# Fitting a minibinder to a DUF2225 domain-containing protein

The site on this Methanobacteriaceae DUF2225 domain-containing protein poses a mixed chemical problem. Exposed strands offer backbone hydrogen bonds, while the helices present aromatic and aliphatic side chains among carboxylates. A 70-residue binder has to cover the nonpolar surface without leaving polar groups buried and unpaired. All structures and binding effects here are computed, not measured, and may be mistaken.

Target sequence: MTTINEIDVKCSVCNNMTTQRIIMSSNQFGHNDLDTRPSEMFRSTIGMWINECPHCGYVASRVDKELIIDDDFLKTDKYRTCDGIEFKSNIANLFYKQYLIERKKGNDVDAFFAILHCAWACDDAWDDENSKLARKTAVKLTDNIIESYEIDSIDLKVMKADLLRRSGEFDRLIEEYNDLSLDDSQLNSIIRFQVEKARQKDSECYSLDDV

Starting binder, the first baseline: MRVIDLTVEIDGEVYTAYVEYDEETDSSDIVFPDDDPDPEKAIFVGFFAILEILRNGDGEYTETFRKKKR

## 1. Y21L/F32L/F65M

The Y21L/F32L/F65M substitution is predicted to reduce affinity. On binder strand 3, L32 keeps target M24 but loses I23 and F42; on strand 4, M65 loses target I145 and I151. Binder Y21 only grazes the target, so thinner packing at the two phenylalanine sites is the likelier cause.

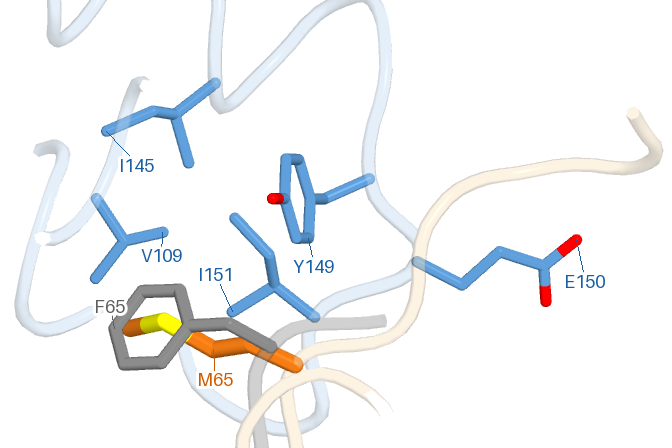
F65M beside target V109, I145, Y149 and I151, with the old side chain gray, the new orange and target residues blue. Only one of the repeated predictions is pictured each time, with dashes for its possible hydrogen bonds; the text goes by what most predictions agree on, which may be fewer bonds.

## 2. D29A/F32Y/L54K/R55Q

The binder is modified through D29A/F32Y/L54K/R55Q, and its predicted affinity falls. Y32, though aromatic, also loses target I23 and F42. On the binder helix, Q55 gives up the salt bridge to target D184, and a new hydrogen bond from K54 to target H31 apparently cannot compensate.

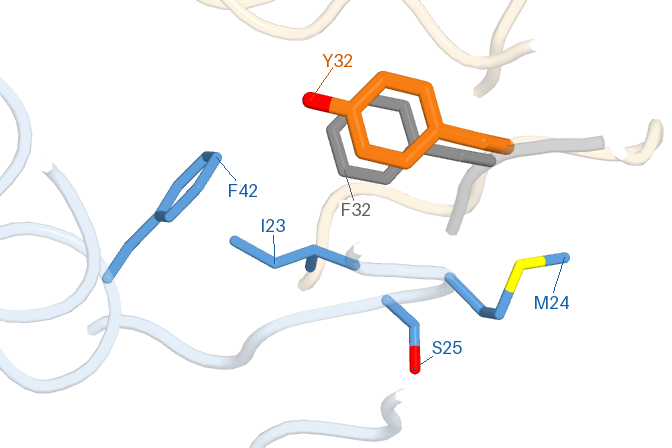
F32Y beside target I23, M24, S25 and F42.

## 3. S28Y/F48R/R66V/K68I

Upon S28Y/F48R/R66V/K68I, the complex is expected to form less readily. Y28 reaches target H31, and R48 trades packing on target L187 for salt bridges with D155 and D184. However, V66 and I68 lose backbone pairing with target E150 and S148, which suggests a loosened binder tail.

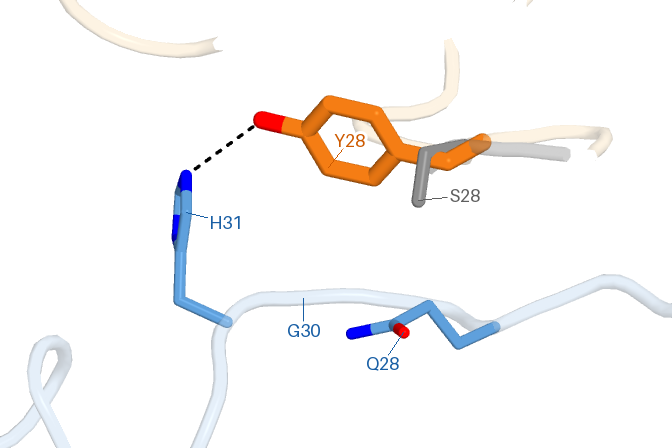
S28Y near target Q28, G30 and H31.

## 4. D26N/D35P/E40Q

Variant D26N/D35P/E40Q, modelled against the target: about the same affinity. N26 replaces a like-charge approach to target D209 with a hydrogen bond, and helix residue Q40 bonds to target Q98 and the W49 backbone. These favorable-looking contacts do not explain the flat result. The baseline stays.

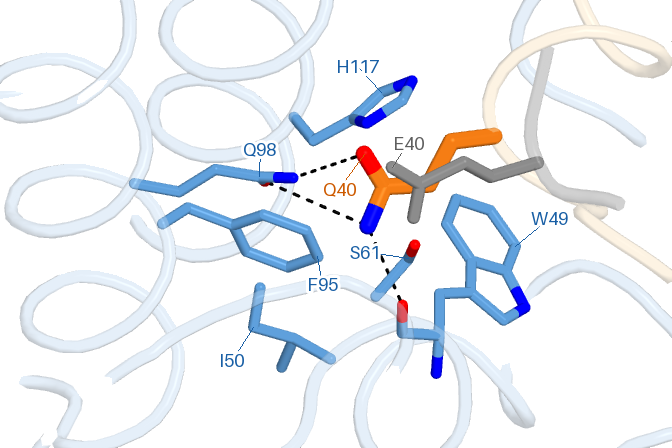
E40Q among target W49, F95, Q98 and H117.

## 5. F47N/E63G/K67T/K68F

The F47N/E63G/K67T/K68F substitution sharply reduces predicted affinity. In the baseline, F47 rests on target N32 and T36, E63 bonds to target S153, and the lysines bond to the target backbone. The variant has no reliable placement, so the damage cannot be localized.

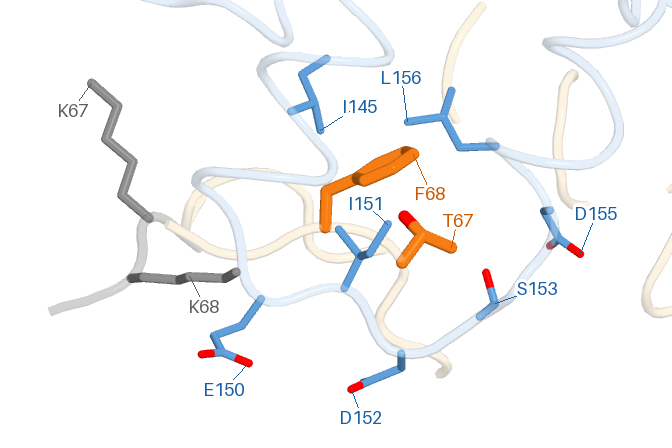
K68F and K67T laid onto the earlier pose, with target I145, E150 and I151.

## 6. D29Q/D38H/Y61R/K68H

With D29Q/D38H/Y61R/K68H modifying the binder, computed affinity holds about steady. Loop residue H38 loses the salt bridge to target K65, but binder D36 takes it over. R61 pairs with target D155, Q29 bonds to target S25, and H68 preserves backbone pairing with target S148. The exchanges seem to balance, and none is carried forward.

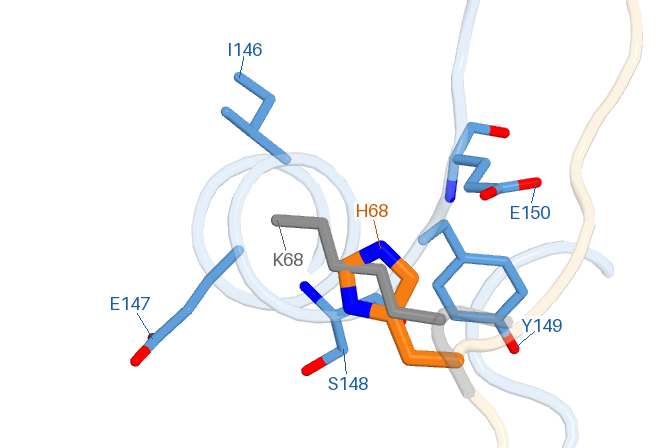
K68H along target E147, S148, Y149 and E150.

## 7. S27D/R55W/F65S

Upon S27D/R55W/F65S, the complex is predicted to form far less readily. The changes remove the charge that pairs with target D184 and the ring covering V109, I145, Y149 and I151, and put a carboxylate where serine meets target F29. Any could matter, since the variant's pose is uncertain.

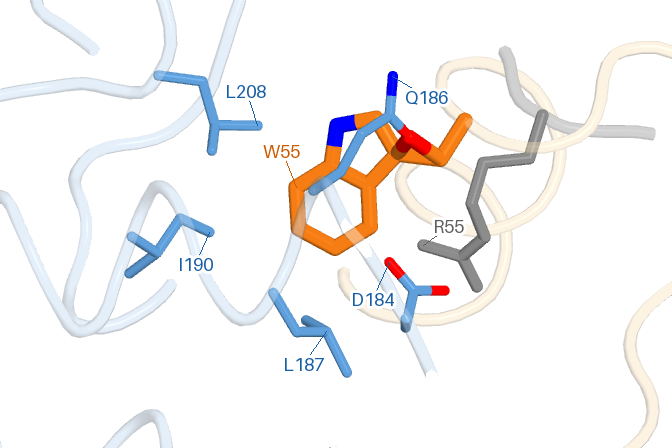
R55W with target D184, Q186 and L187.

## 8. F44Y/T64H/F65V

Variant F44Y/T64H/F65V shows a large loss in computed affinity. Helix residue Y44 keeps target F113 but loses D155, L156 and M159, perhaps because the pocket cannot accommodate its hydroxyl. The shorter V65 no longer reaches target V109 or I145, so two packing sites erode together.

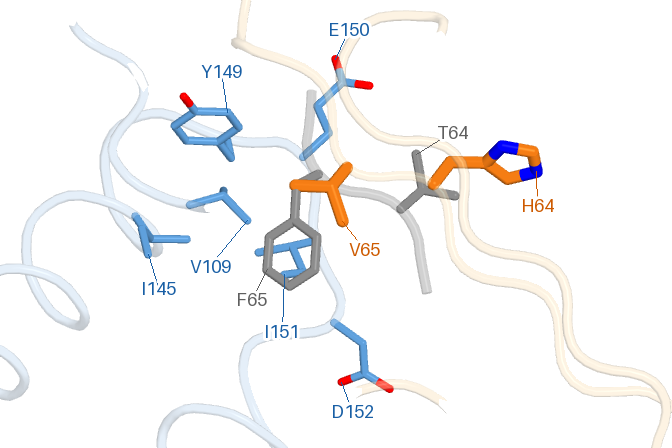
F65V and T64H beside target V109, I145, Y149, I151 and D152.

## 9. D11W/T64L/K67L/K68R

The D11W/T64L/K67L/K68R substitution is expected to reduce affinity greatly. Binder D11 and T64 are peripheral in the baseline, whereas K67 bonds to the backbone of target G106, which a leucine side chain cannot do. Without a dependable pose, that explanation remains a guess.

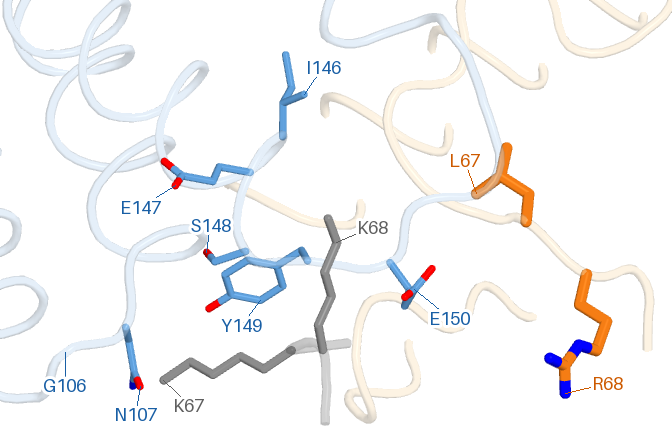
K68R and K67L laid onto the earlier pose, near target G106, E147, S148 and Y149.

## 10. E40Q/L54R/T64R

The binder is altered through E40Q/L54R/T64R, and its predicted affinity rises. Two marginal positions engage: R54 bonds to and lies against target H31, while R64 gains a salt bridge and backbone pairing with target D152. Q40 again bonds to target W49 and Q98. Since it does so in neutral trial 4 too, the arginines plausibly contribute, though neither is isolated. This becomes the baseline.

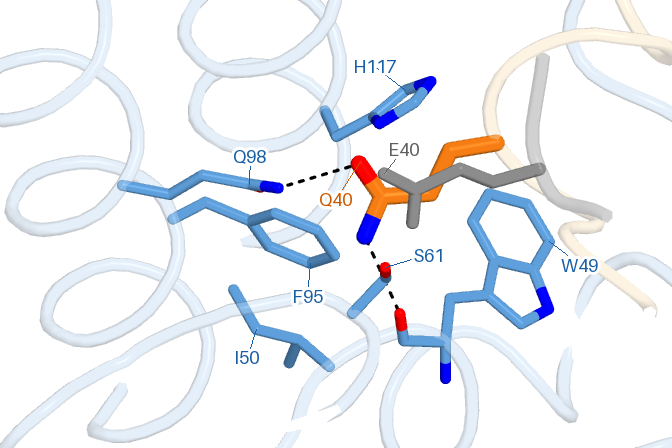
E40Q with target W49, F95, Q98 and H117.

## 11. I10V/I30L/E63Q

Upon I10V/I30L/E63Q, the modelled complex forms less readily. V10 still touches target V109, and Q63 exchanges repulsion for a hydrogen bond with target D155. Yet Q63 loses its bond to the target D152 backbone, and L30 loses packing on target S26. These mixed shifts offer no clear explanation.

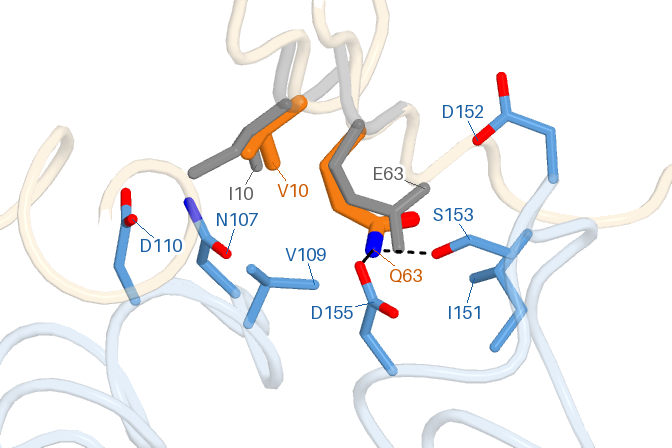
E63Q and I10V near target V109, D152, S153 and D155.

## 12. I30L/F44L/F48N/K67S

Variant I30L/F44L/F48N/K67S, modelled against the target: a large loss in affinity. L44 retains only target F113, N48 withdraws from target V158 and L187, and S67 loses the bond to target G106. Removing both helix rings probably leaves nonpolar surface poorly covered.

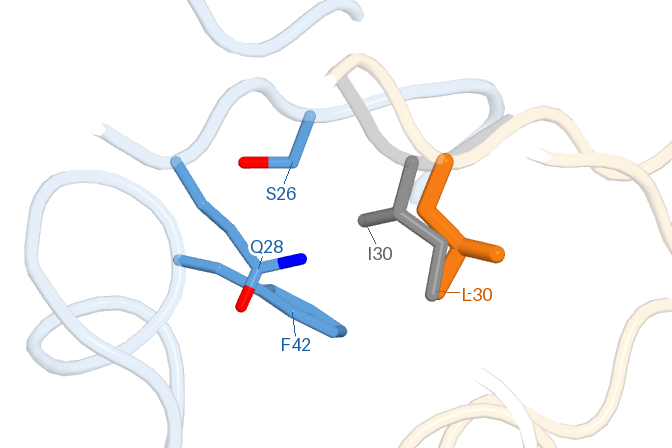
I30L beside target S26, Q28 and F42.

## 13. D34W/D38H/K67F

The D34W/D38H/K67F substitution strongly reduces computed affinity. W34 adds packing on target I7, and H38 bonds to target S61. F67 abandons target G106 for the patch that binder F65 covers in the baseline, while strand 3 loses packing on target M24 and S26. The extra ring may pull the binder out of position.

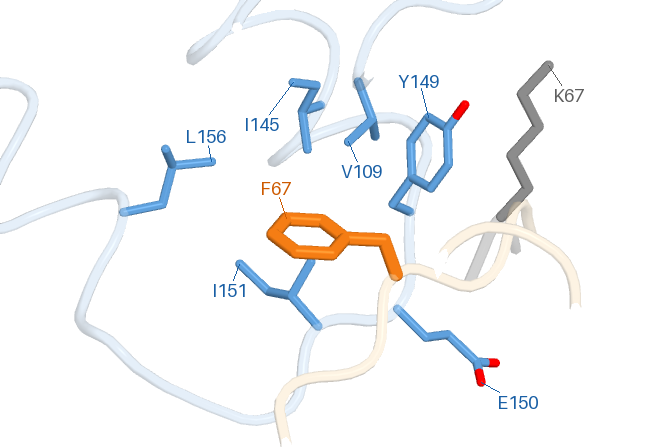
K67F near target V109, I145, Y149 and I151, with the old binder laid onto the new pose.

## 14. D26N/I30L/K41R/R66K

With D26N/I30L/K41R/R66K modifying the binder, predicted affinity rises. N26 keeps its bonds to target G30 and H31 while removing a negative charge near D209. R41 preserves the salt bridge to target D110, K66 the pairing with target E150, and L30 the packing on target F42. Charge relief may help, but D26N also appears in a neutral trial and I30L in losing ones, so credit belongs to the combination. It becomes the baseline.

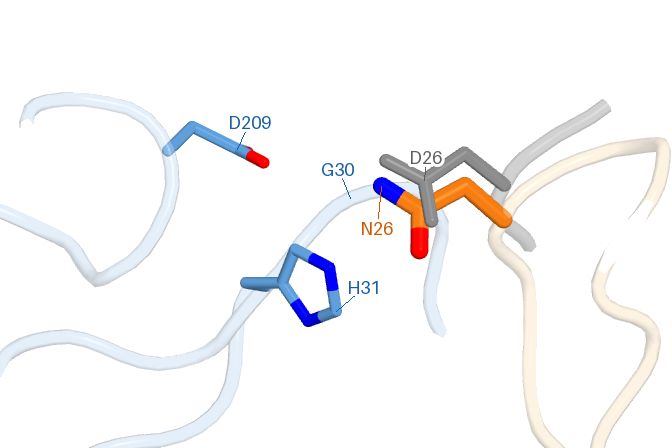
D26N beside target G30, H31 and D209.

## 15. I10W/D29S/P37I/F47V

Upon I10W/D29S/P37I/F47V, the complex is expected to form much less readily. On strand 1, W10 spreads onto target D110 and F113. Meanwhile I37 leaves target I22 and M24, V47 loses target N32, and S29 only brushes target N27. The scattered losses seem to outweigh the added surface.

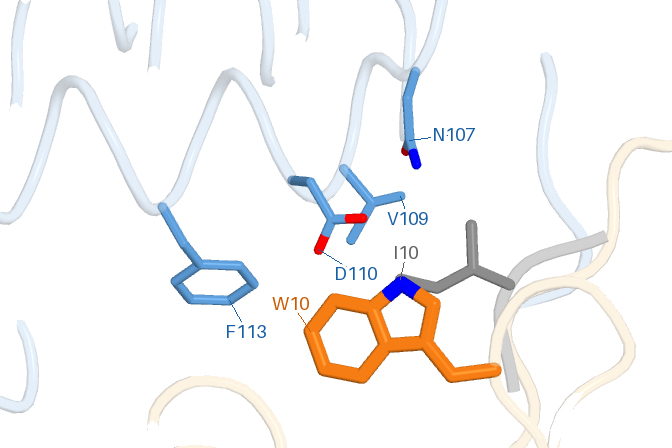
I10W against target V109, D110 and F113.

## 16. I10V/F32L/F44M

Variant I10V/F32L/F44M shows a loss in predicted affinity. V10 keeps target V109, but L32 loses target I23 and S25, and M44 retains only target F113. Both replacements for phenylalanine are nonpolar, suggesting that these sites need its shape as well as its hydrophobicity.

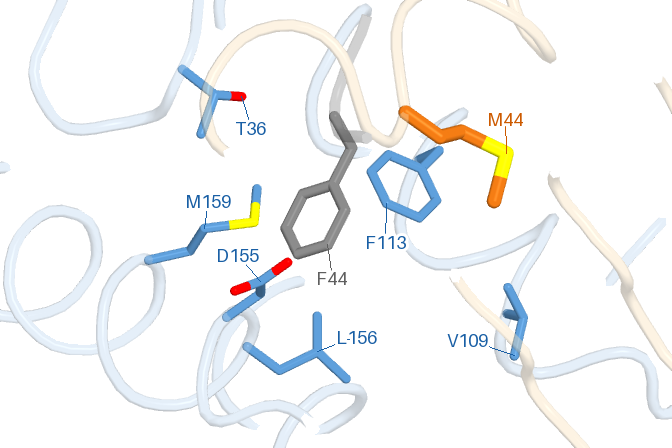
F44M among target F113, D155, L156 and M159.

## 17. I10H/P33W/R54T/K66A

The I10H/P33W/R54T/K66A substitution is predicted to reduce affinity severely. H10 trades packing on target V109 for a bond to D110, and W33 finds no lasting partner. T54 loses its hold on target H31, and A66 its pairing with target E150, plausibly weakening separate edges of the interface.

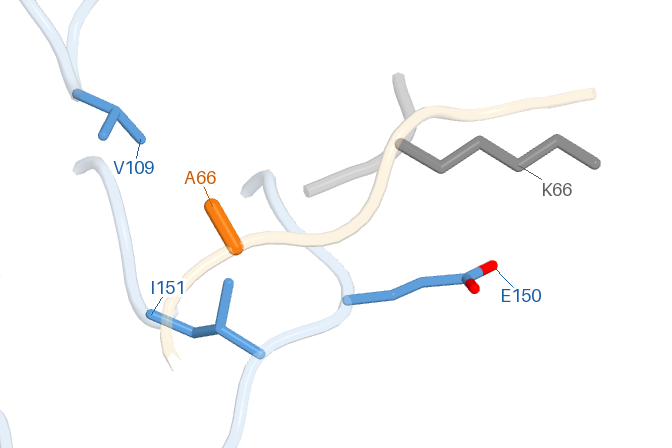
K66A near target V109, E150 and I151, with the old binder laid onto the new pose.

## 18. R41Y/F47K/R54L/K66N

The binder is modified through R41Y/F47K/R54L/K66N, and its computed affinity falls steeply. Y41 replaces the salt bridge to target D110 with a hydrogen bond, and L54 cannot bond to target H31. N66 keeps its backbone pairing. K47 adds contact with target L34, although burying its charge may be costly.

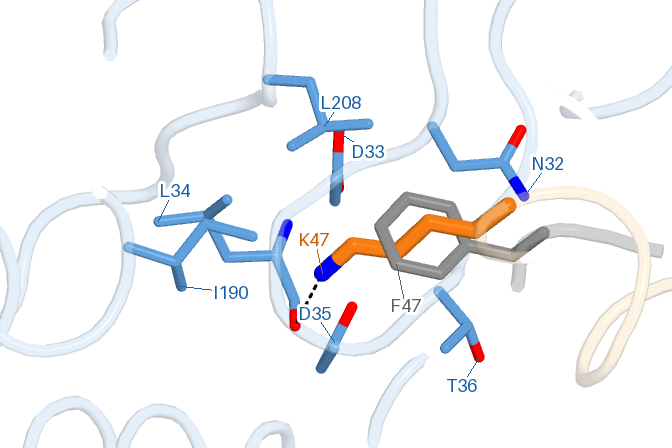
F47K beside target N32, L34 and T36.

## What the predictions favor

The best design comes from trial 14 and carries D26N/I30L/E40Q/K41R/L54R/T64R/R66K. It is predicted to bind far better than the start, with a confidently modelled interface.

Final binder: MRVIDLTVEIDGEVYTAYVEYDEETNSSDLVFPDDDPDPQRAIFVGFFAILEIRRNGDGEYTERFKKKKR

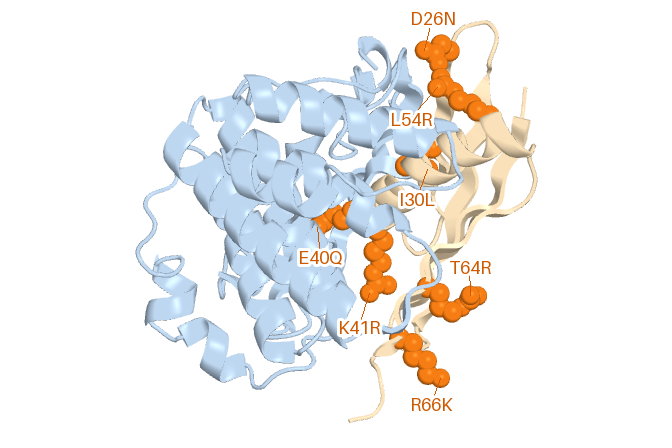
The final complex, with the target pale blue, the binder pale orange and side chains that differ from the start as orange spheres.

The predictions favor backbone pairing on two fronts: binder strand 3 with target M24, S26, Q28 and G30, and strand 4 and the tail with target E150 and S148. They also favor phenylalanine at binder 32 against target I23 and M24, at 44 against F113, L156 and M159, and at 65 against V109, I145, Y149 and I151. Every variant replacing these, or binder F47 or F48, fares worse, though always alongside other changes.

Around this core, the favored design pairs binder arginines 41, 55 and 64 with target D110, D184 and D152. It sets binder R54 against target H31, bonds binder K67 to target G106, and uses neutral amides at binder 26 and 40. The predictions argue against shrinking the rings or making them polar, putting nonpolar residues at binder 67, and adding bulk or salt bridges at the expense of existing packing and backbone pairing.